Target, a lipoprotein or one domain of it: MKAPAFGIAVLISLAALAGCQSSSKPGPGGLAFSSSKAALPTMERVALAANSCWFKSGDSSFKPYRLAPELNSYSGRPRILVVPGNNPGGRPLLVVHAEGNPAKVEAFGPLMGNSLGNRIATDVRRWADGQSDCNAKG

Starting binder, a nanobody: QVQLQESGGGLVQAGGSLRLSCAASGSDISLYSVTWYRQAPGKQREWVATMSSTGETFYASSVEGRFTLSRDNAKNTVYLQMNSLKPEDTAVYYCNLTYLDKQYWGQGTQVTVSS

In silico complex, binder last:
């Protein structure tokens, strides 16, 4: 076997094992909680904060995605979607919606199943609670 | 205390059907967002479908039109009807119940689709 190419591939494999596989950590699988406000004002606040903190901030975790707010809903369930950035008309990767007063907030989709889902849960809860900062305080 | 029991997995030929059950006890399942995930060996956990607490259903594109969620509140159970099964549907299927900052996971039920 030719040592140079094989040796480089082994080093890349070690880096992949140590670094790249950390994204395989499990997520919460879902999010649900009650807000103190009605569904629309809750989701307006979540949408503004998500736009600012996940997308306009240049956060690398969200660079592959885009935000699609759908706050004007006849069903009384305002929502935001996170969609693939290269196919924004495609299948949503995250749905966050709310209903009622006080609002019941729920989040689900593929992103809730991996480690990014833990951050999504913390951020959405913080923003629905009335905070606008991009970093968790706890 | 909330407990859940998954059932209905098994071995089936391609093109066949299975119905998975996610039965809850200790709480009313209609309070929960119920999500099915699946995981094949060596792969990341894949979202399959969600029934929101209000009864709306959402499906991954890979299963839409073949899989159907339903809920029977009298039996406190959510079902995943899986039709037109394919070998790529082979996985351990997990039910997740989510309510009030808590998530509950089952132990999973194996689905094996032979070609």
């Amino acid at each position: 076997m030719k040592a140079p190419a094989f040796g480089i591939a082994v080093l890349i494999s070690l880096a992949a094992l140590a670094g790249c596989q950390s994204s395989s950590k499990p997520g919460p699988g879902g999010l649900a909680f009650s807000s103190s406000k009605a569904a629309l004002p809750t989701m307006e606040r979540v949408a503004l904060a998500a736009n600012s903190c996940w997308f306009k901030s240049g956060d690398s975790s969200f660079k592959p995605y885009r935000l699609a707010p759908e706050l004007n809903s006849y069903s009384g369930r305002p929502r935001i979607l996170v969609v693939p950035g290269n196919n924004p008309g495609g299948r949503p990767l995250l749905v966050v919606h709310a209903e009622g007063n006080p609002a019941k907030v729920e989040a689900f989709g593929p992103l809730m199943g991996n480690s990014l889902g833990n951050r999504i849960a913390t951020d959405v809860r913080r923003w629905a609670d009335g905070q606008s900062d991009c970093n968790a305080k706890g | 205390q909330v407990q859940l029991q998954e059932s209905g997995g098994g071995l089936v030929q391609a093109g066949g059907s299975l119905r998975l059950s996610c039965a809850a006890s200790g709480s009313d399942i209609s309070l929960y967002s119920v999500t099915w995930y699946r995981q094949a060996p060596g792969k990341q956990r894949e979202w399959v479908a969600t029934m929101s607490s209000t009864g709306e259903t959402f499906y991954a594109s890979s299963v839409e039109g073949r899989f159907t969620l339903s809920r029977d509140n009298a039996k406190n159970t959510v079902y995943l009807q899986m039709n037109s099964l394919k070998p790529e549907d082979t996985a351990v299927y997990y039910c997740n119940l989510t309510y009030l900052d808590k998530q509950y996971w089952g132990q999973g039920t194996q689905v094996t689709v032979s070609s």

The site combines a glycine-rich target loop (P26 to G30), strand residues including A32, K104, E106 and F108, and the arginines R77, R91 and R125. Numbering is sequential along each chain and follows no antibody scheme.

Every structure and binding effect described here is computed, not measured. Each variant is built on the incumbent, the best design so far, and its swaps are kept only if it takes over. All swaps are in the binder.

## Variant 1

S53N+D101L is predicted to send binding sharply down. Binder S53 hydrogen-bonds to target K104 and E106, while binder D101 forms a salt bridge with target R125 and pairs backbones with A32. Leucine cannot supply that charge, a plausible cost, but the variant has no reliable pose to check.

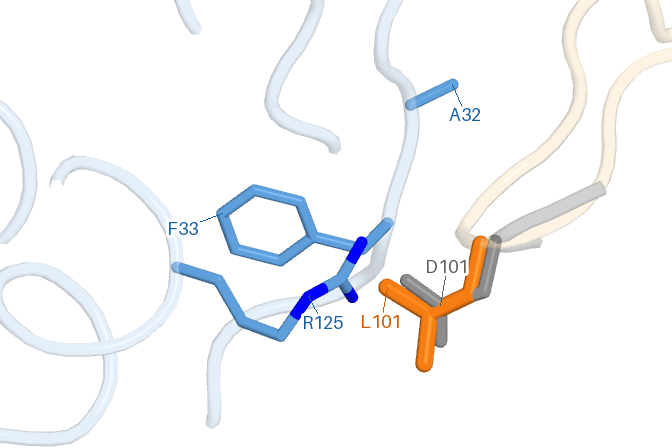
D101L laid onto the earlier design's pose near target A32, F33 and R125, with the old side chain gray, the new one orange and target residues blue. Only one of the repeated predictions is pictured each time, with dashes for its possible hydrogen bonds; the text follows the consensus of the predictions, so the two can differ.

## Variant 2

Introducing S53T+Q103M decreases predicted affinity. Threonine keeps the hydroxyl at 53, but methionine lacks the amide with which binder Q103 hydrogen-bonds to the target's G30 backbone. The new contacts are too uncertain to assign blame.

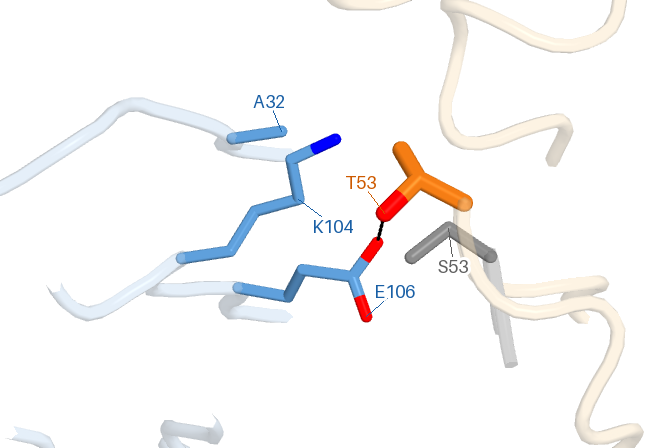
S53T beside target A32, K104 and E106.

## Variant 3

Computed affinity after T98V+D101I stands far below the incumbent's. Binder T98 rests against target G30, L31 and A32, and valine is similar in shape. Losing the charge opposite target R125 seems the likelier cause, though no trustworthy pose emerges.

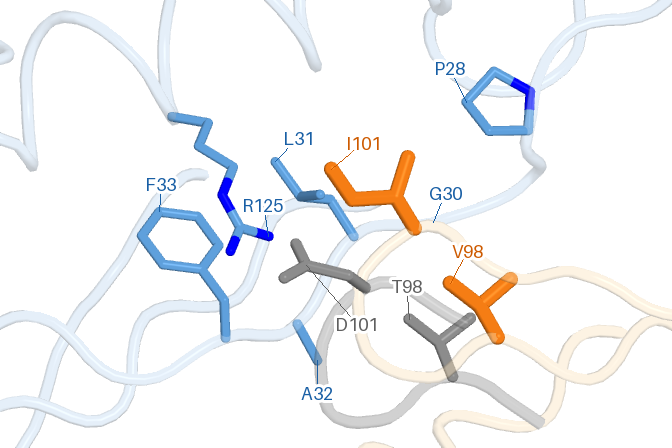
T98V+D101I near target G30, L31, A32 and R125.

## Variant 4

L100I+D101N gives a worse predicted binder, with an unsettled pose. Binder L100 only grazes target A32 and S34. Asparagine preserves aspartate's shape but is neutral, which hints that target R125 needs more than a polar partner.

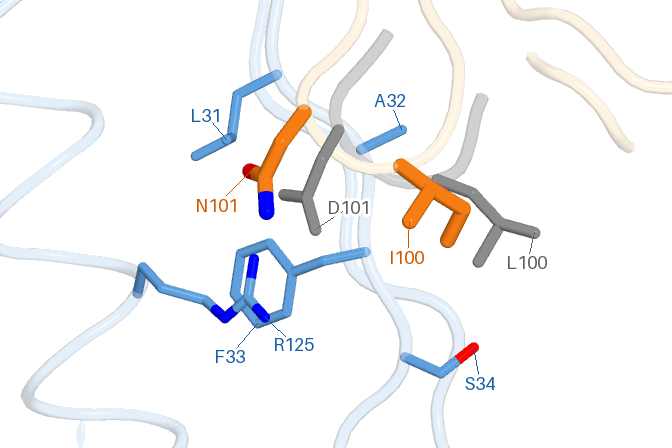
L100I+D101N near target A32, S34 and R125.

## Variant 5

Against the target, the N96I+Q103S form is predicted to perform worse than the incumbent. Binder N96 and Q103 hydrogen-bond to the backbone of target P28 and G30, respectively. Isoleucine cannot do this and serine may be too short, though the model cannot place the variant securely.

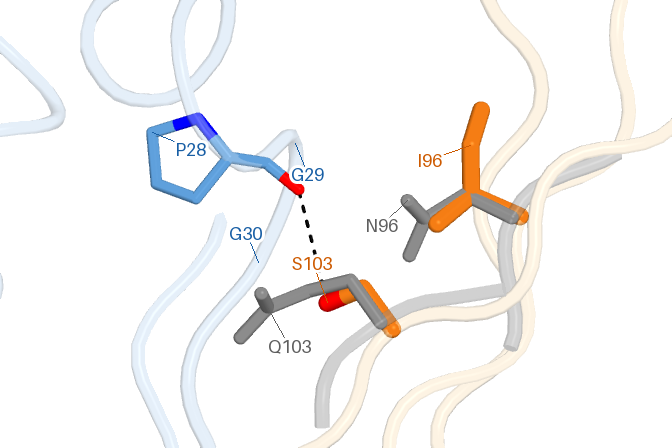
N96I+Q103S beside target P28, G29 and G30.

## Variant 6

For T50I+L100F, the prediction is much poorer binding. Binder T50 lies against target F108, while L100 makes little contact. Both replacements are larger, so crowding is possible, but without a dependable pose the contacts offer no explanation.

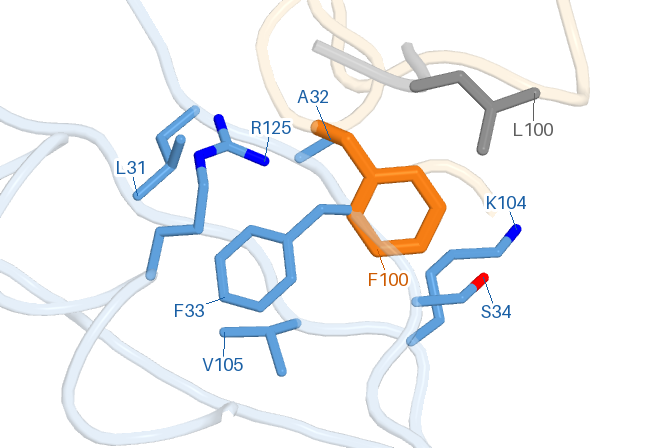
L100F laid onto the earlier pose near target A32, F33 and S34.

## Variant 7

With Y99R+D101N, predicted binding goes down and the pose is uncertain. Binder Y99 only brushes target A32. Together the swaps remove a negative charge from CDR3 and add a positive one, probably a poor match for target R125.

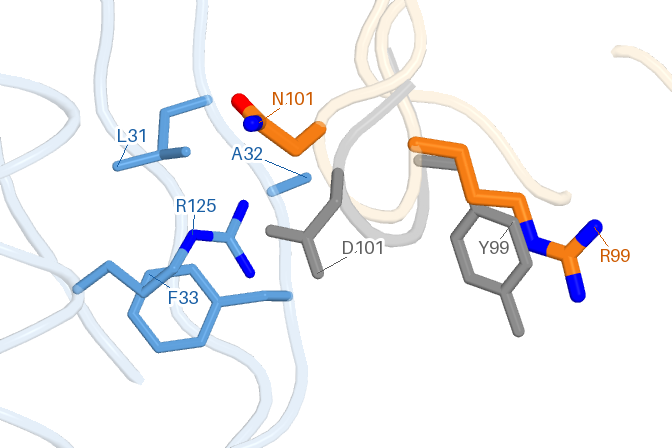
Y99R+D101N near target A32, F33 and R125.

## Variant 8

Introducing T35D+L100I greatly decreases computed affinity. Binder T35 sits just within reach of target G29, and L100 is similarly peripheral. Aspartate might be buried without a countercharge, although no convincing pose supports that guess.

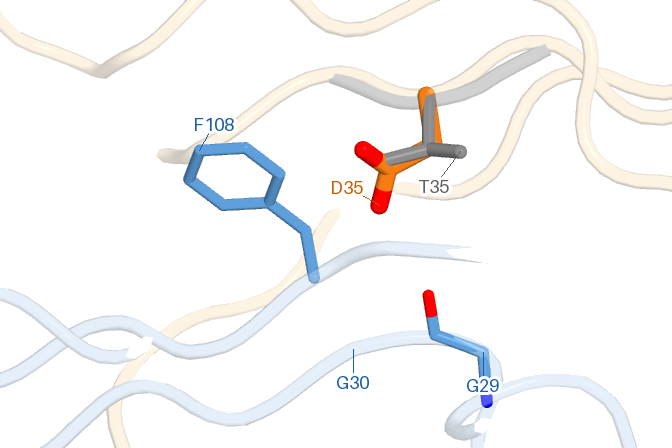
T35D laid onto the earlier pose near target G29, G30 and F108.

## Variant 9

Predicted affinity after T50G+L100A stands below the incumbent's, and the binder's placement is doubtful. Glycine removes the side chain that meets target F108, and alanine shortens binder L100. Since enlarging these positions also fails, the original residues may already fit well.

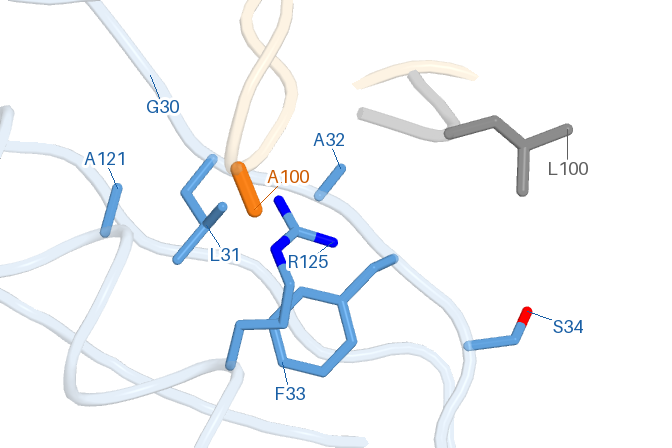
L100A laid onto the earlier pose near target A32, F33 and S34.

## Variant 10

S52R+N96T makes a worse binder in the model. Binder S52 lightly touches target H97 and E106. Arginine could in principle pair with that glutamate but may be too bulky, while threonine at 96 may not reach the target's P28 backbone. No firm pose separates these possibilities.

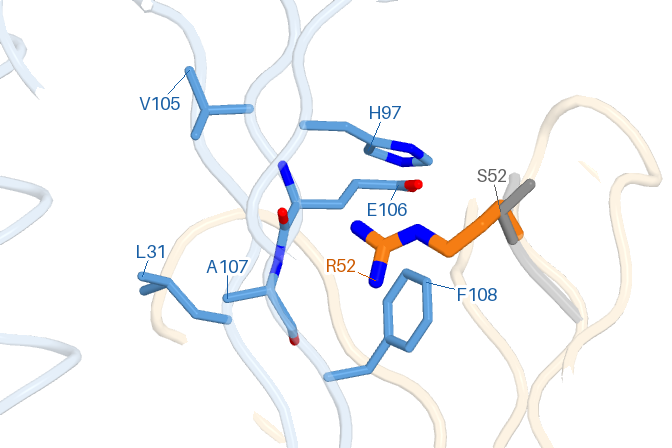
S52R laid onto the earlier pose near target H97, E106 and F108.

## Variant 11

The Y99N+D101G form is expected to perform worse than the incumbent. Binder Y99 has little contact to lose, whereas glycine at 101 forfeits the salt bridge to target R125. The pose is unresolved, but that loss is again a suspect.

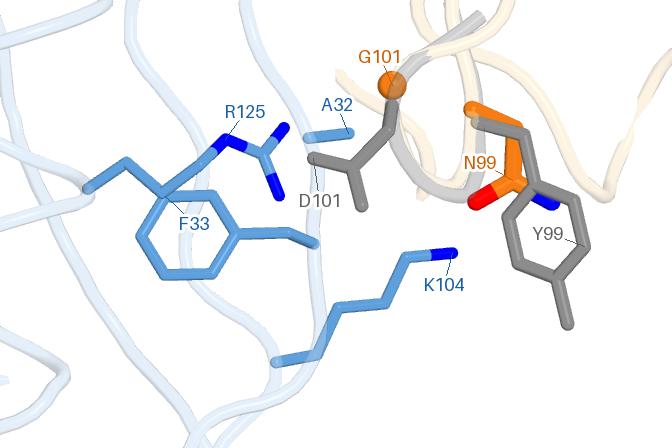
Y99N+D101G near target A32, F33 and R125.

## Variant 12

The result for E56Q+F58V is far poorer predicted binding, with no credible pose. Binder E56 forms a salt bridge with target R77, and binder F58 leans on target F108. One swap removes the charge and the other the aromatic ring, so either could be responsible.

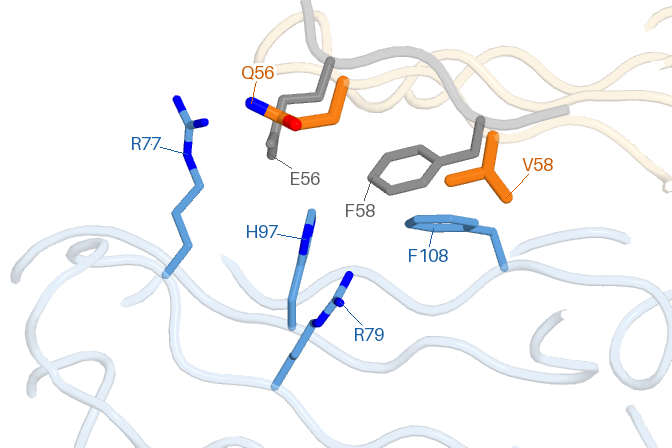
E56Q+F58V near target R77, R79 and F108.

## Variant 13

With S53M+T98A, predicted binding rises sharply. Binder residue 53 trades its side-chain hydrogen bonds for packing against target A32, K104 and E106, keeping its backbone bond to E106. Binder A98 still meets target G30 and L31 but no longer A32, and binder S33 now packs against and hydrogen-bonds to target E106.

Methionine's flexible, nonpolar chain plausibly covers this strand surface better than a short polar one, and alanine may give it room. Neither swap can be credited alone. This variant becomes the incumbent.

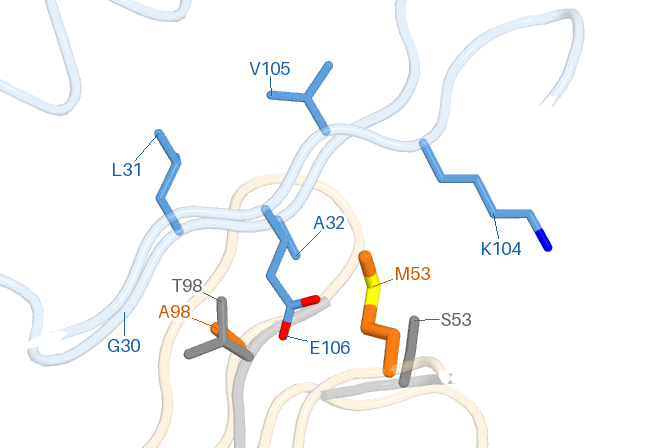
S53M+T98A among target G30, L31, A32, K104 and E106.

## Variant 14

Introducing T54R+N96Y greatly lowers predicted affinity. In the incumbent, binder T54 touches and hydrogen-bonds to target R77, which another arginine would probably repel. Tyrosine may also be too large for binder N96's place against the target loop. Neither idea has a reliable pose behind it.

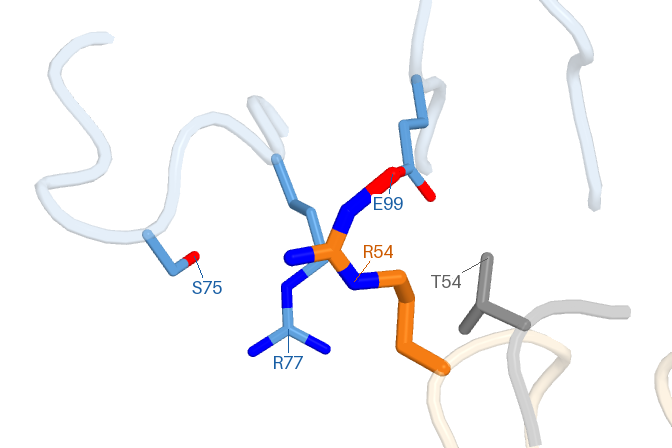
T54R near target S75, R77 and E99.

## Variant 15

Modelled affinity after L31T+M53S stands far below the incumbent's, and the pose becomes uncertain. Binder L31 has no stable target contact, whereas M53 covers target A32, K104 and E106. Methionine therefore looks important even with binder A98 in place, though the second swap prevents a clean test.

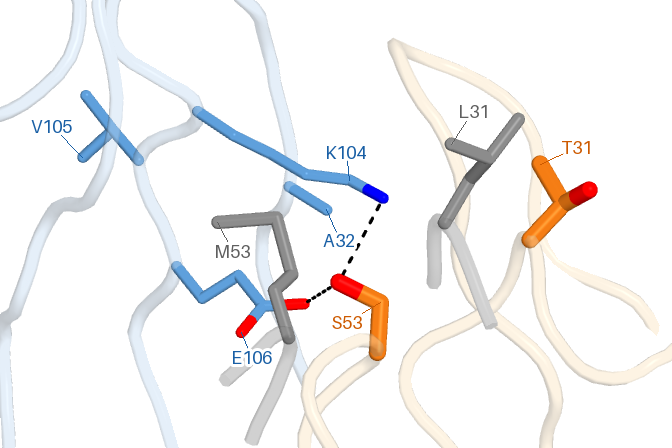
L31T+M53S, with target A32, K104 and E106.

## Variant 16

S52T+T54S gives a better predicted binder. Where binder S52 only grazed the target, T52 packs against target E106 and F108, plausibly through its added methyl group. Binder S54 gives up packing on target R77 but retains the hydrogen bond. Both swaps pass into the new incumbent.

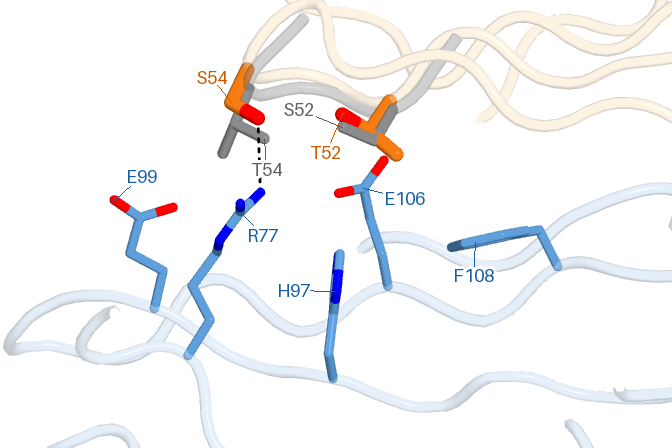
S52T+T54S near target R77, E106 and F108.

## Variant 17

The L31D+F58Y form is predicted to outperform the incumbent. Binder D31, like the leucine before it, makes no lasting target contact, and Y58 keeps an aromatic ring against target F108. Elsewhere, binder D101 gains packing on target F33. These contacts do not show which swap helps, and both are carried forward.

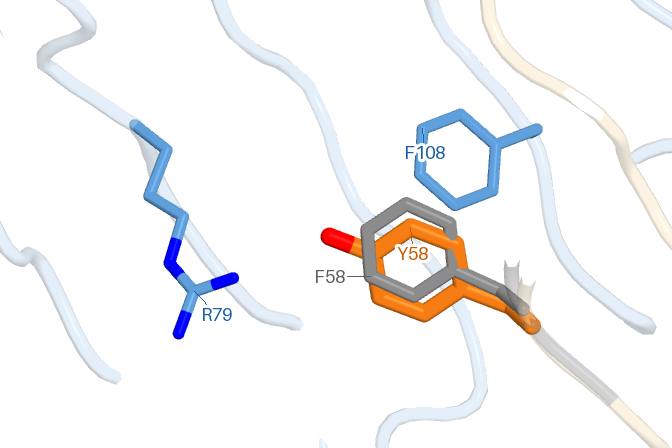
F58Y beside target R79 and F108.

## Variant 18

For T52N+D101G, the prediction is much poorer binding. Binder N52 still meets target F108 but loses E106, and binder S33 also stops packing on E106. Binder G101 keeps its backbone bond to target A32 while losing the F33 contact and the R125 salt bridge. A new hydrogen bond from binder S54 to target E99 apparently cannot compensate, and the incumbent stays.

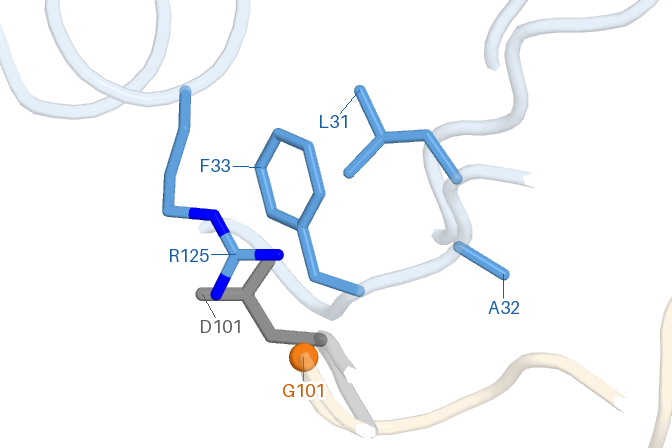
D101G near target A32, F33 and R125.

## What the target wants

The best design is variant 17, which carries L31D+S52T+S53M+T54S+F58Y+T98A. It has a confidently modelled interface and is predicted to bind far better than the starting nanobody.

Final sequence: QVQLQESGGGLVQAGGSLRLSCAASGSDISDYSVTWYRQAPGKQREWVATMTMSGETYYASSVEGRFTLSRDNAKNTVYLQMNSLKPEDTAVYYCNLAYLDKQYWGQGTQVTVSS

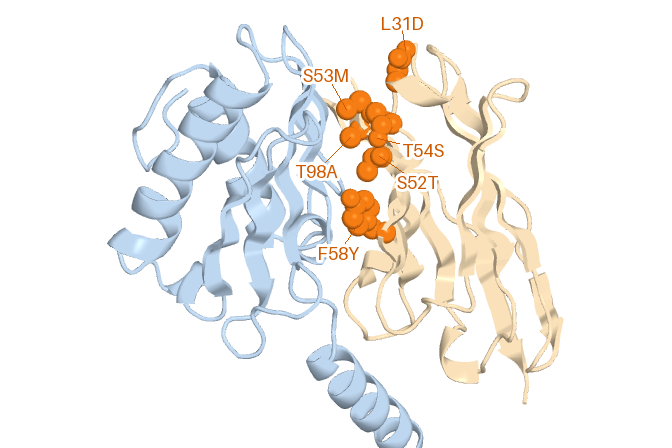
The whole final complex, with the target pale blue, the binder pale orange and side chains that differ from the start as orange spheres.

Because swaps come in pairs, preferences at single positions remain inferences. Across the target's strands, the predictions favor close packing: methionine at binder 53 over target A32 and E106, threonine at 50 and 52 with an aromatic ring at 58 around target F108, and a small alanine at 98 against target G30 and L31. Binder S33 supplies a hydroxyl to target E106.

The target's arginines appear to want acidic partners, with binder D101 facing R125, E56 facing R77 and, in the final model, E64 facing R91. The glycine-rich loop exposes backbone, which suits the hydrogen-bonding side chains of binder Y37, N96 and Q103. Binder W47 and W105 add packing against target P110 and G29, respectively, and binder residues 100 and 101 pair backbones with target A32.

The predictions argue against removing the charge at binder 56 or 101, placing arginine at 52, 54 or 99, using a short polar residue at 53, or replacing the amides at 96 and 103. Even a light contact is no guarantee of freedom, since every variant that alters binder T35, Y99 or L100 is predicted to bind worse.